# A nanobody against a phage gp6-like head-tail connector protein

The site on this phage gp6-like head-tail connector protein posed a problem of mixed chemistry. Its helices displayed aliphatic and aromatic side chains beside lysines and an acidic loop, so a binder had to cover nonpolar surface while accommodating groups that prefer water.

Target sequence: MEIEESSLAEKLKAHLHFEEGMDDSLLELYIKNAEKYVKKATGKQAEYLVIMVAGIMFEYRVSEKELGEALEAMTPFFVQEAFVDEETNEQP

Starting nanobody: QVKLEESGGGLVQAGRSLRLSCAASEHIDSLNAIGWFRQAPGKERESVAVILPGIGMISYADSVKGRFTISRDNAKKTLYLQMNSLKPEDTAVYYCAARRSDPGSRRSWGQGTQVTVSS

Predicted complex (target, then binder):
């Protein structure tokens, strides 16, 4: 049985509720920028944070002030992720 | 890996102030994250105030906004928590916590300092 995984671009489209025919030509750019930002914020690239940040960057792309405020509001989520340890690979 | 040592706790009356210090083994601005957590008797440990140096952001718990201020002296490798207008509900063991930027790094905790706020 094969398990199909959605790409980050497909997940971002779902997050933003993209409809058929909407222009999606720059989504990869927003994903890459979000990955960089989340990496700087938390030291990691947790998928759900990348999707949320990419969505914010897309939604507020025309307003530096609103973009800044939305990213600032994300700070508690970055704090939570930054202090989560990676799972330990325990050996018997 | 990051060594952390808290100081400045004690017994104070409600409405007064305390300042906590956390001595770190590394410069504050080289860390991925550093901040204050607290654990009250019978409660789970909760975030109080955190600095994310990589994006220059600070987060406060809603219960302390406007009363507590996190700050740092990077040259002295010291993190501070100024706690004003203290309430009995602020009674807890306060912990300094940090995480390095290195891949695979784990968070580090200090041993904690007791803050007790009396009515």
């Amino acid at each position: 049985m094969e398990i199909e995984e959605s790409s980050l671009a497909e997940k971002l489209k779902a997050h933003l509720h993209f409809e058929e025919g909407m222009d999606d030509s720059l989504l990869e750019l927003y994903i890459k920028n979000a990955e960089k930002y989340v990496k700087k914020a938390t030291g990691k690239q947790a998928e759900y944070l990348v999707i949320m940040v990419a969505g914010i960057m897309f939604e507020y792309r025309v307003s530096e002030k609103e973009l800044g405020e939305a990213l600032e509001a994300m700070t508690p989520f970055f704090v939570q992720e930054a202090f989560v340890d990676e799972e330990t690979n325990e050996q018997p | 890996q990051v060594k952390l040592e808290e100081s400045g706790g004690g017994l104070v009356q409600a409405g007064r102030s305390l300042r906590l210090s956390c001595a770190a083994s590394e410069h504050i601005d080289s860390l991925n994250a550093i901040g204050w957590f607290r654990q009250a008797p019978g409660k789970e440990r909760e975030s109080v105030a955190v600095i994310l140096p990589g994006i220059g952001m600070i987060s406060y718990a809603d219960s302390v906004k406007g009363r507590f201020t996190i700050s740092r002296d990077n040259a002295k490798k010291t993190l501070y928590l100024q706690m004003n207008s203290l309430k009995p509900e602020d009674t807890a063991v306060y912990y300094c916590a940090a995480r390095r930027s290195d891949p695979g790094s784990r968070r580090s905790w200090g041993q904690g300092t007791q803050v007790t706020v009396s009515s």

All structures and binding outcomes were estimated by computation, and none was measured. Residues are numbered sequentially along each chain, without an antibody numbering scheme. Each variant was made from, and compared with, the incumbent, the best design up to that point.

## L52K/G104S

The binder's Leu52, in CDR2, rested against target Phe78 and Val79, while Gly104 in CDR3 grazed target Glu86. Against the target, the L52K/G104S variant was predicted to perform far worse than the incumbent. No reliable binding geometry emerged. Placing a charge on nonpolar surface was a plausible cause, although the serine could have contributed.

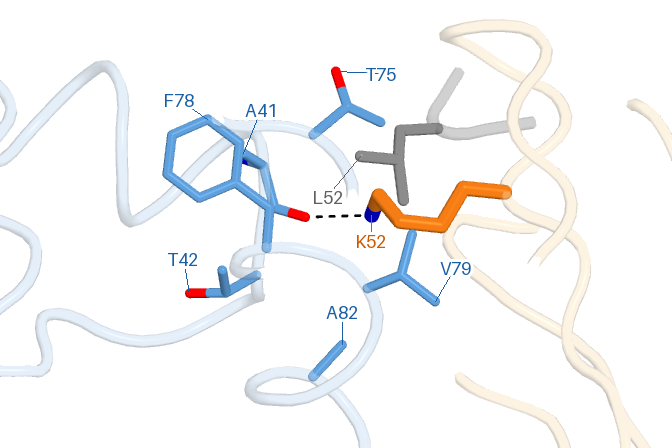
L52K near target Phe78 and Val79, with the old side chain gray, the new one orange and target residues blue. These views use one predicted model apiece and draw its polar contacts as dashes; the discussion ignores those that don't recur across predictions.

## G104Y/R106W

In CDR3, Gly104 lay at the edge of the interface, and Arg106 leaned on target Asp85 and hydrogen-bonded to Thr88. With G104Y/R106W, predicted affinity decreased sharply relative to the incumbent. The complex could not be modelled with confidence. Two bulky aromatics and one less positive charge may have suited the acidic loop poorly.

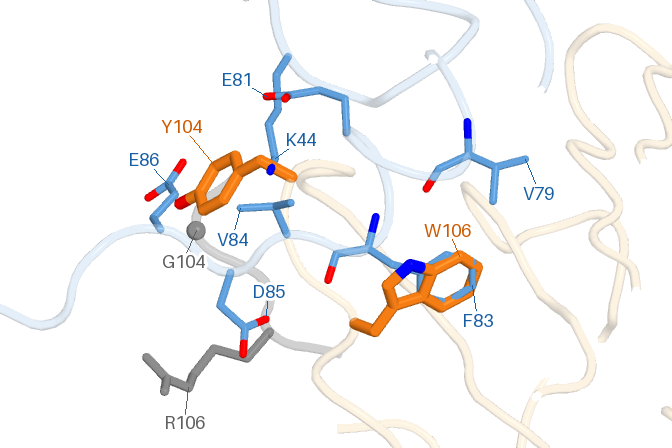
G104Y/R106W, laid onto the earlier design's pose, near target Phe83, Asp85 and Glu86.

## G35S

Gly35 in CDR1 made only glancing contact with target Phe83. Modelled against the target, G35S showed a large loss in affinity. Its placement was uncertain, but the result suggested that even a small side chain crowded the phenyl ring or disturbed the nanobody's own packing.

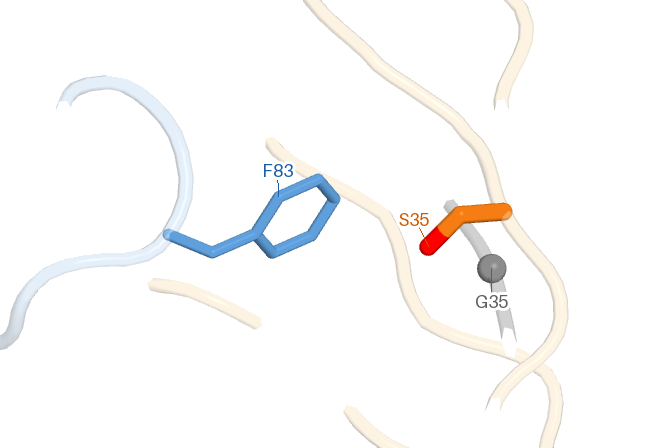
G35S beside target Phe83.

## N32F/I55F

Asn32 in CDR1 touched target Thr42, and Ile55 in CDR2 nestled among target Tyr37, Lys40, Ala41 and Phe78. N32F/I55F sent predicted binding far below that of the incumbent. No dependable arrangement was found, and either ring may have been too large for its position.

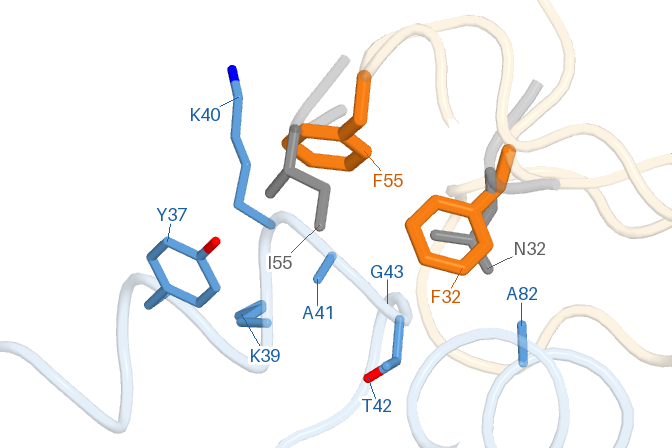
N32F/I55F near target Tyr37, Lys40, Ala41 and Thr42.

## M57V/R99N

Met57 in CDR2 lay against target Glu72. Arg99 in CDR3 hydrogen-bonded to the backbone of target Ala82, close to the like charge of Lys44. By the model's reckoning, M57V/R99N was about as good a binder as the incumbent, which was retained. Asn99 kept the hydrogen bond without the charge, while Val57 only brushed target Thr75. Relief of repulsion may have offset lost packing, or neither mattered much.

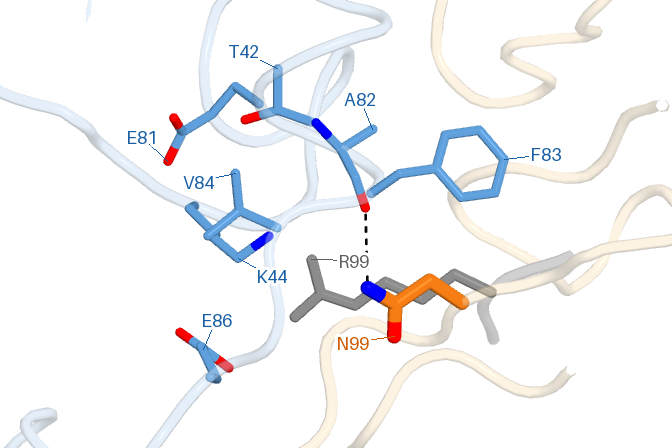
R99N near target Lys44 and Ala82.

## R107P

Arg107 in CDR3 lay against target Phe83 and hydrogen-bonded to its backbone, and it held target Asp85 through a salt bridge and a main-chain hydrogen bond. The R107P variant was predicted to perform better than the incumbent and replaced it.

Pro107 gave up those polar bonds but rested on both residues. Elsewhere, binder Leu52 gained contact with target Thr75 and binder Arg99 with target Ala82, while binder Val50 lost target Phe83. Proline may have stiffened the loop in a useful shape, and exposed salt bridges often contribute little because water competes for them.

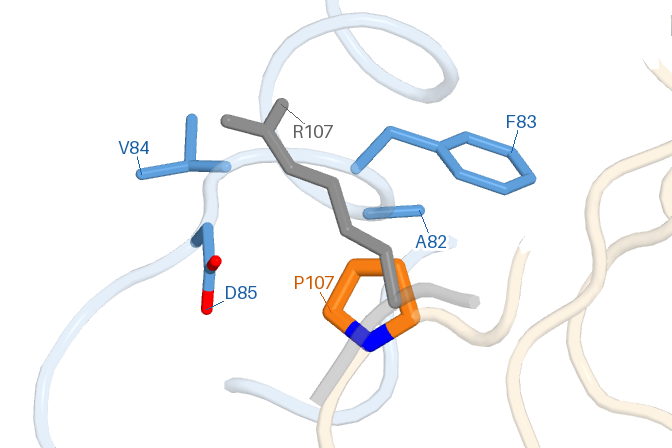
R107P beside target Phe83 and Asp85.

## A33V/V50H

Ala33 in CDR1 touched target Phe83, and Val50 in CDR2 touched target Val79. With A33V/V50H, computed affinity increased relative to the incumbent, and both mutations were kept. Val33 stayed on Phe83, and His50 spanned Val79 and Phe83. Binder Asn32 gained a hydrogen bond to the backbone of target Lys39 and contact with Gly43. Fuller enclosure of the phenyl ring was a likely benefit, though neither mutation was tested alone.

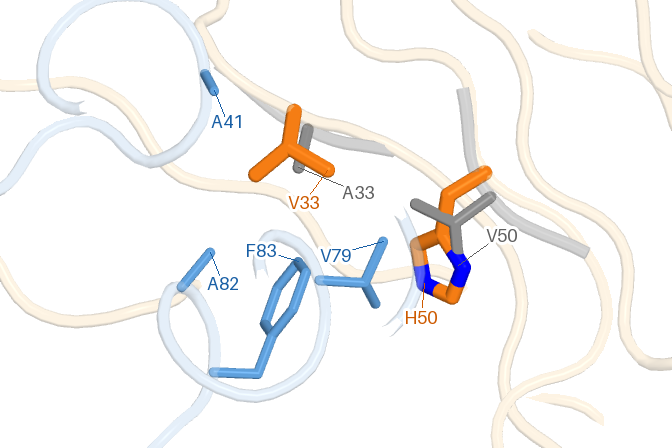
A33V/V50H near target Val79 and Phe83.

## P107V

In this incumbent, the binder's Pro107 sat against target Phe83. P107V registered a loss in predicted affinity. Valine kept that contact, but binder Asn32 lost its links to target Lys39 and Gly43. Since both side chains are nonpolar and similar in size, proline's advantage probably lay in its ring and constrained backbone.

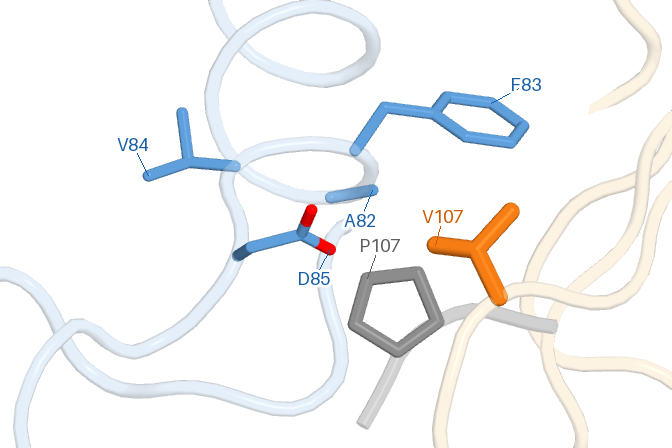
P107V beside target Phe83 and Asp85.

## N32A/H50V

The binder's Asn32 hydrogen-bonded to the target backbone at Lys39 and Lys40, and its His50 covered target Val79 and Phe83. N32A/H50V brought modelled binding down against the incumbent. Ala32 merely skimmed the target from Lys40 to Gly43, and Val50 reached only Val79. Lost hydrogen bonds, reduced coverage of Phe83, or both could have been responsible.

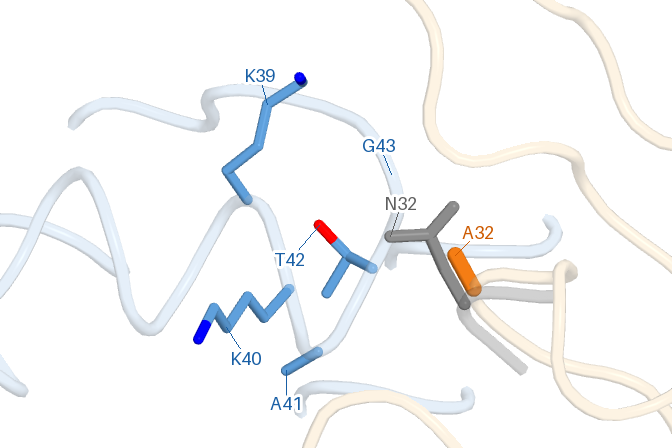
N32A beside the target segment from Lys39 to Gly43.

## N32Q/R100G

Besides its backbone hydrogen bonds, binder Asn32 contacted target Gly43, which Arg100 in CDR3 scarcely reached. By the model's reckoning, N32Q/R100G was a stronger binder, and it became the incumbent.

Gln32 hydrogen-bonded to the target backbone at Lys40, Ala41 and Gly43 and lay against Thr42. Gly100 made no lasting contact, while binder Arg106 gained a salt bridge to target Glu87. The longer amide may have better reached the backbone groups exposed at the helix end, although glycine could also have helped by letting CDR3 adjust.

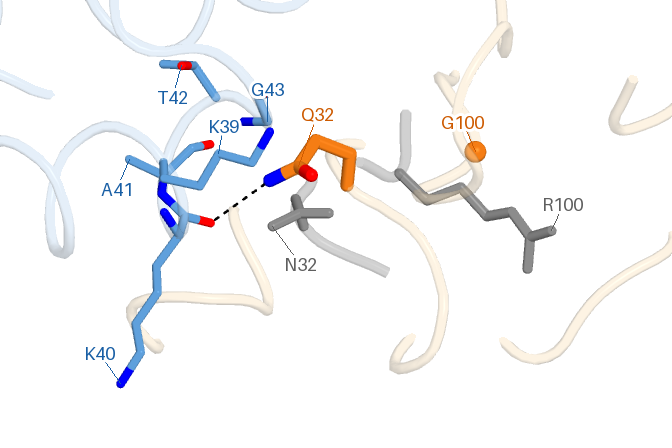
N32Q/R100G with target Lys40, Ala41, Thr42 and Gly43.

## G54S/I55Y

In CDR2, Gly54 lightly touched target Lys40, and Ile55 still sat among target Tyr37, Lys40, Ala41 and Phe78. The G54S/I55Y variant was predicted to perform far worse than the incumbent. It could not be placed reliably. As with phenylalanine, an aromatic ring at position 55 may not have fitted, but replacing the glycine could also have strained the loop.

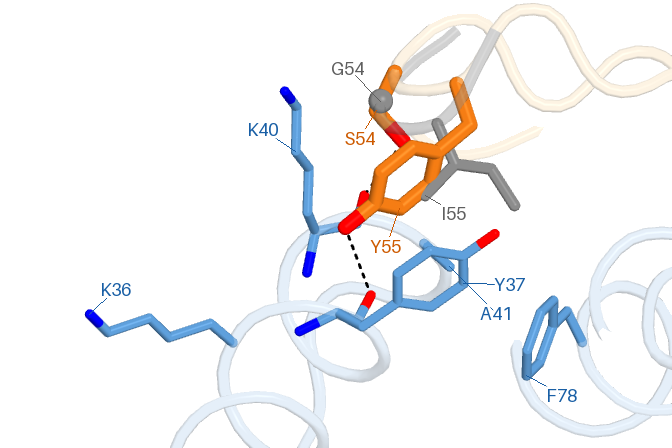
G54S/I55Y near target Tyr37, Lys40 and Phe78.

## V33L/S59H

Binder Val33 contacted target Ala82 and Phe83, and Ser59 in CDR2 hydrogen-bonded to target Thr75. With V33L/S59H, expected affinity fell steeply relative to the incumbent. Leu33 kept both partners, while His59 lay on target Thr75 and Pro76 without the hydrogen bond. Binder Gln32 lost its bond to target Ala41, and binder Leu52 left target Val79, suggesting that added bulk had displaced neighbouring contacts.

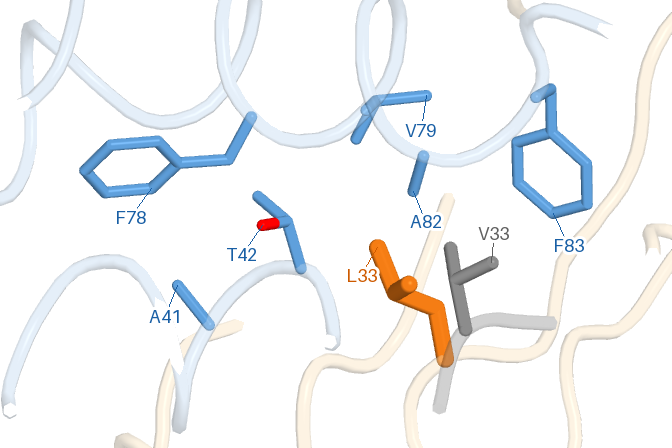
V33L near target Val79, Ala82 and Phe83.

## I55V

This mutation removed one carbon from binder Ile55, which bridged target Tyr37, Lys40, Ala41 and Phe78. Modelled against the target, I55V showed a loss in affinity. Val55 kept the other partners but no longer touched Phe78, so isoleucine's extra reach probably mattered.

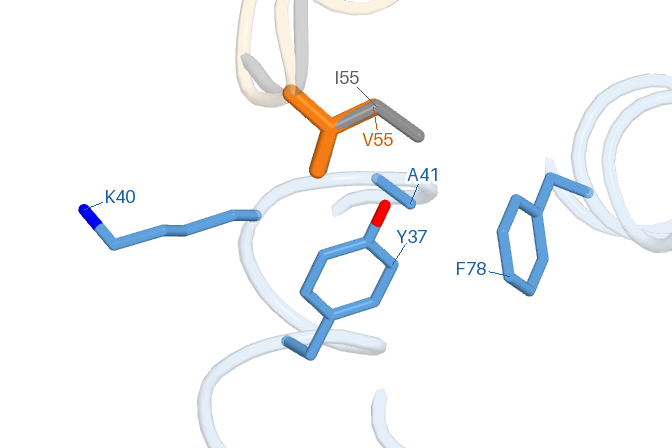
I55V among target Tyr37, Lys40, Ala41 and Phe78.

## V33T/I55L

The binder's Val33 rested on target Ala82 and Phe83, and its Ile55 lay between target Tyr37 and Phe78. V33T/I55L drove predicted binding far below the incumbent's. Thr33 kept only Phe83, whereas Leu55 retained all of isoleucine's partners. The contacts alone did not explain so large a drop. A buried hydroxyl at position 33 or altered branching at 55 might have been costly.

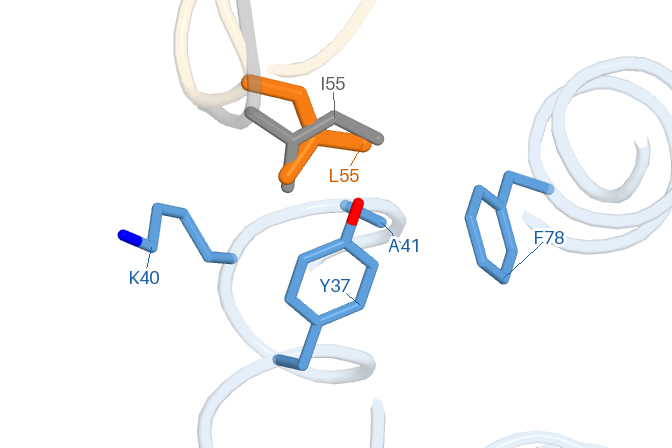
I55L among target Tyr37, Lys40, Ala41 and Phe78.

## L52T/R99T

Binder Leu52 covered target Thr75, Phe78 and Val79, and binder Arg99 still bonded to the backbone of target Ala82 near Lys44. By the model's reckoning, L52T/R99T was a much weaker binder than the incumbent. No trustworthy complex resulted. Because asparagine had appeared tolerable at position 99, suspicion fell on the loss of leucine, though Thr99 may also have been too short for the hydrogen bond.

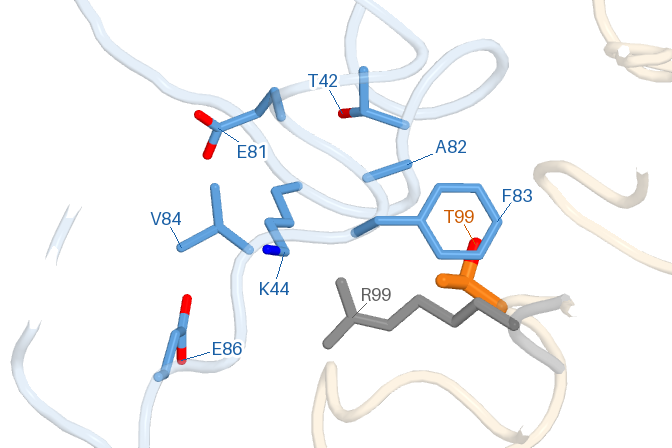
R99T near target Lys44 and Ala82.

## P107K

The binder's Pro107 lay against target Phe83 and Asp85. The P107K variant was predicted to perform worse than the incumbent. Lys107 touched Phe83 and restored a main-chain hydrogen bond to Asp85, but formed no salt bridge. Binder Phe37, Leu52 and Met57 lost contact with target Pro92, Thr75 and Leu71, respectively. Once again, proline's shape seemed worth more than polar bonding.

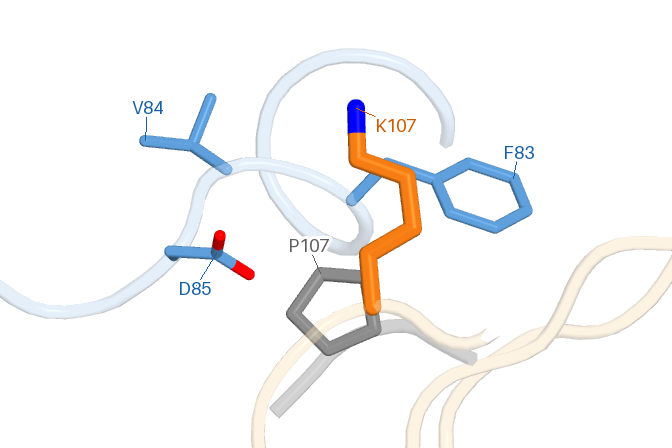
P107K beside target Phe83, Val84 and Asp85.

## The resulting design and the target's preferences

The best design carried N32Q/A33V/V50H/R100G/R107P. It was predicted to bind far better than the starting nanobody, with moderate confidence in the modelled interface.

Final sequence: QVKLEESGGGLVQAGRSLRLSCAASEHIDSLQVIGWFRQAPGKERESVAHILPGIGMISYADSVKGRFTISRDNAKKTLYLQMNSLKPEDTAVYYCAARGSDPGSRPSWGQGTQVTVSS

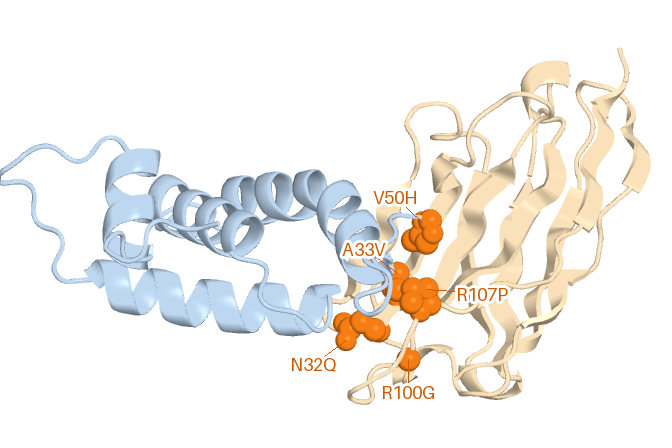
The whole final complex, with the target pale blue, the binder pale orange and side chains that differ from the start as orange spheres.

The predictions favored a closely fitted, largely nonpolar centre. Binder Val33, Phe37, His50, Ala97 and Pro107 surrounded target Phe83, while binder Leu52 and Ile55 covered the helical surface around target Phe78. Single mutations gave the firmest guidance, favoring glycine over serine at binder position 35, isoleucine over valine at 55, and proline over arginine, valine or lysine at 107.

At the rim, the favored design used polar side chains: Gln32 for the target backbone from Lys40 to Gly43, Ser59 for target Thr75, a hydrogen-bond donor at 99 for target Ala82, and Arg106 for target Asp85 and Glu87. These preferences rested on paired mutations and were less certain. With the same caution, the predictions argued against charged or small polar residues at binder position 52, aromatic rings at 55 or at 104 and 106, and anything larger or more polar than valine at 33.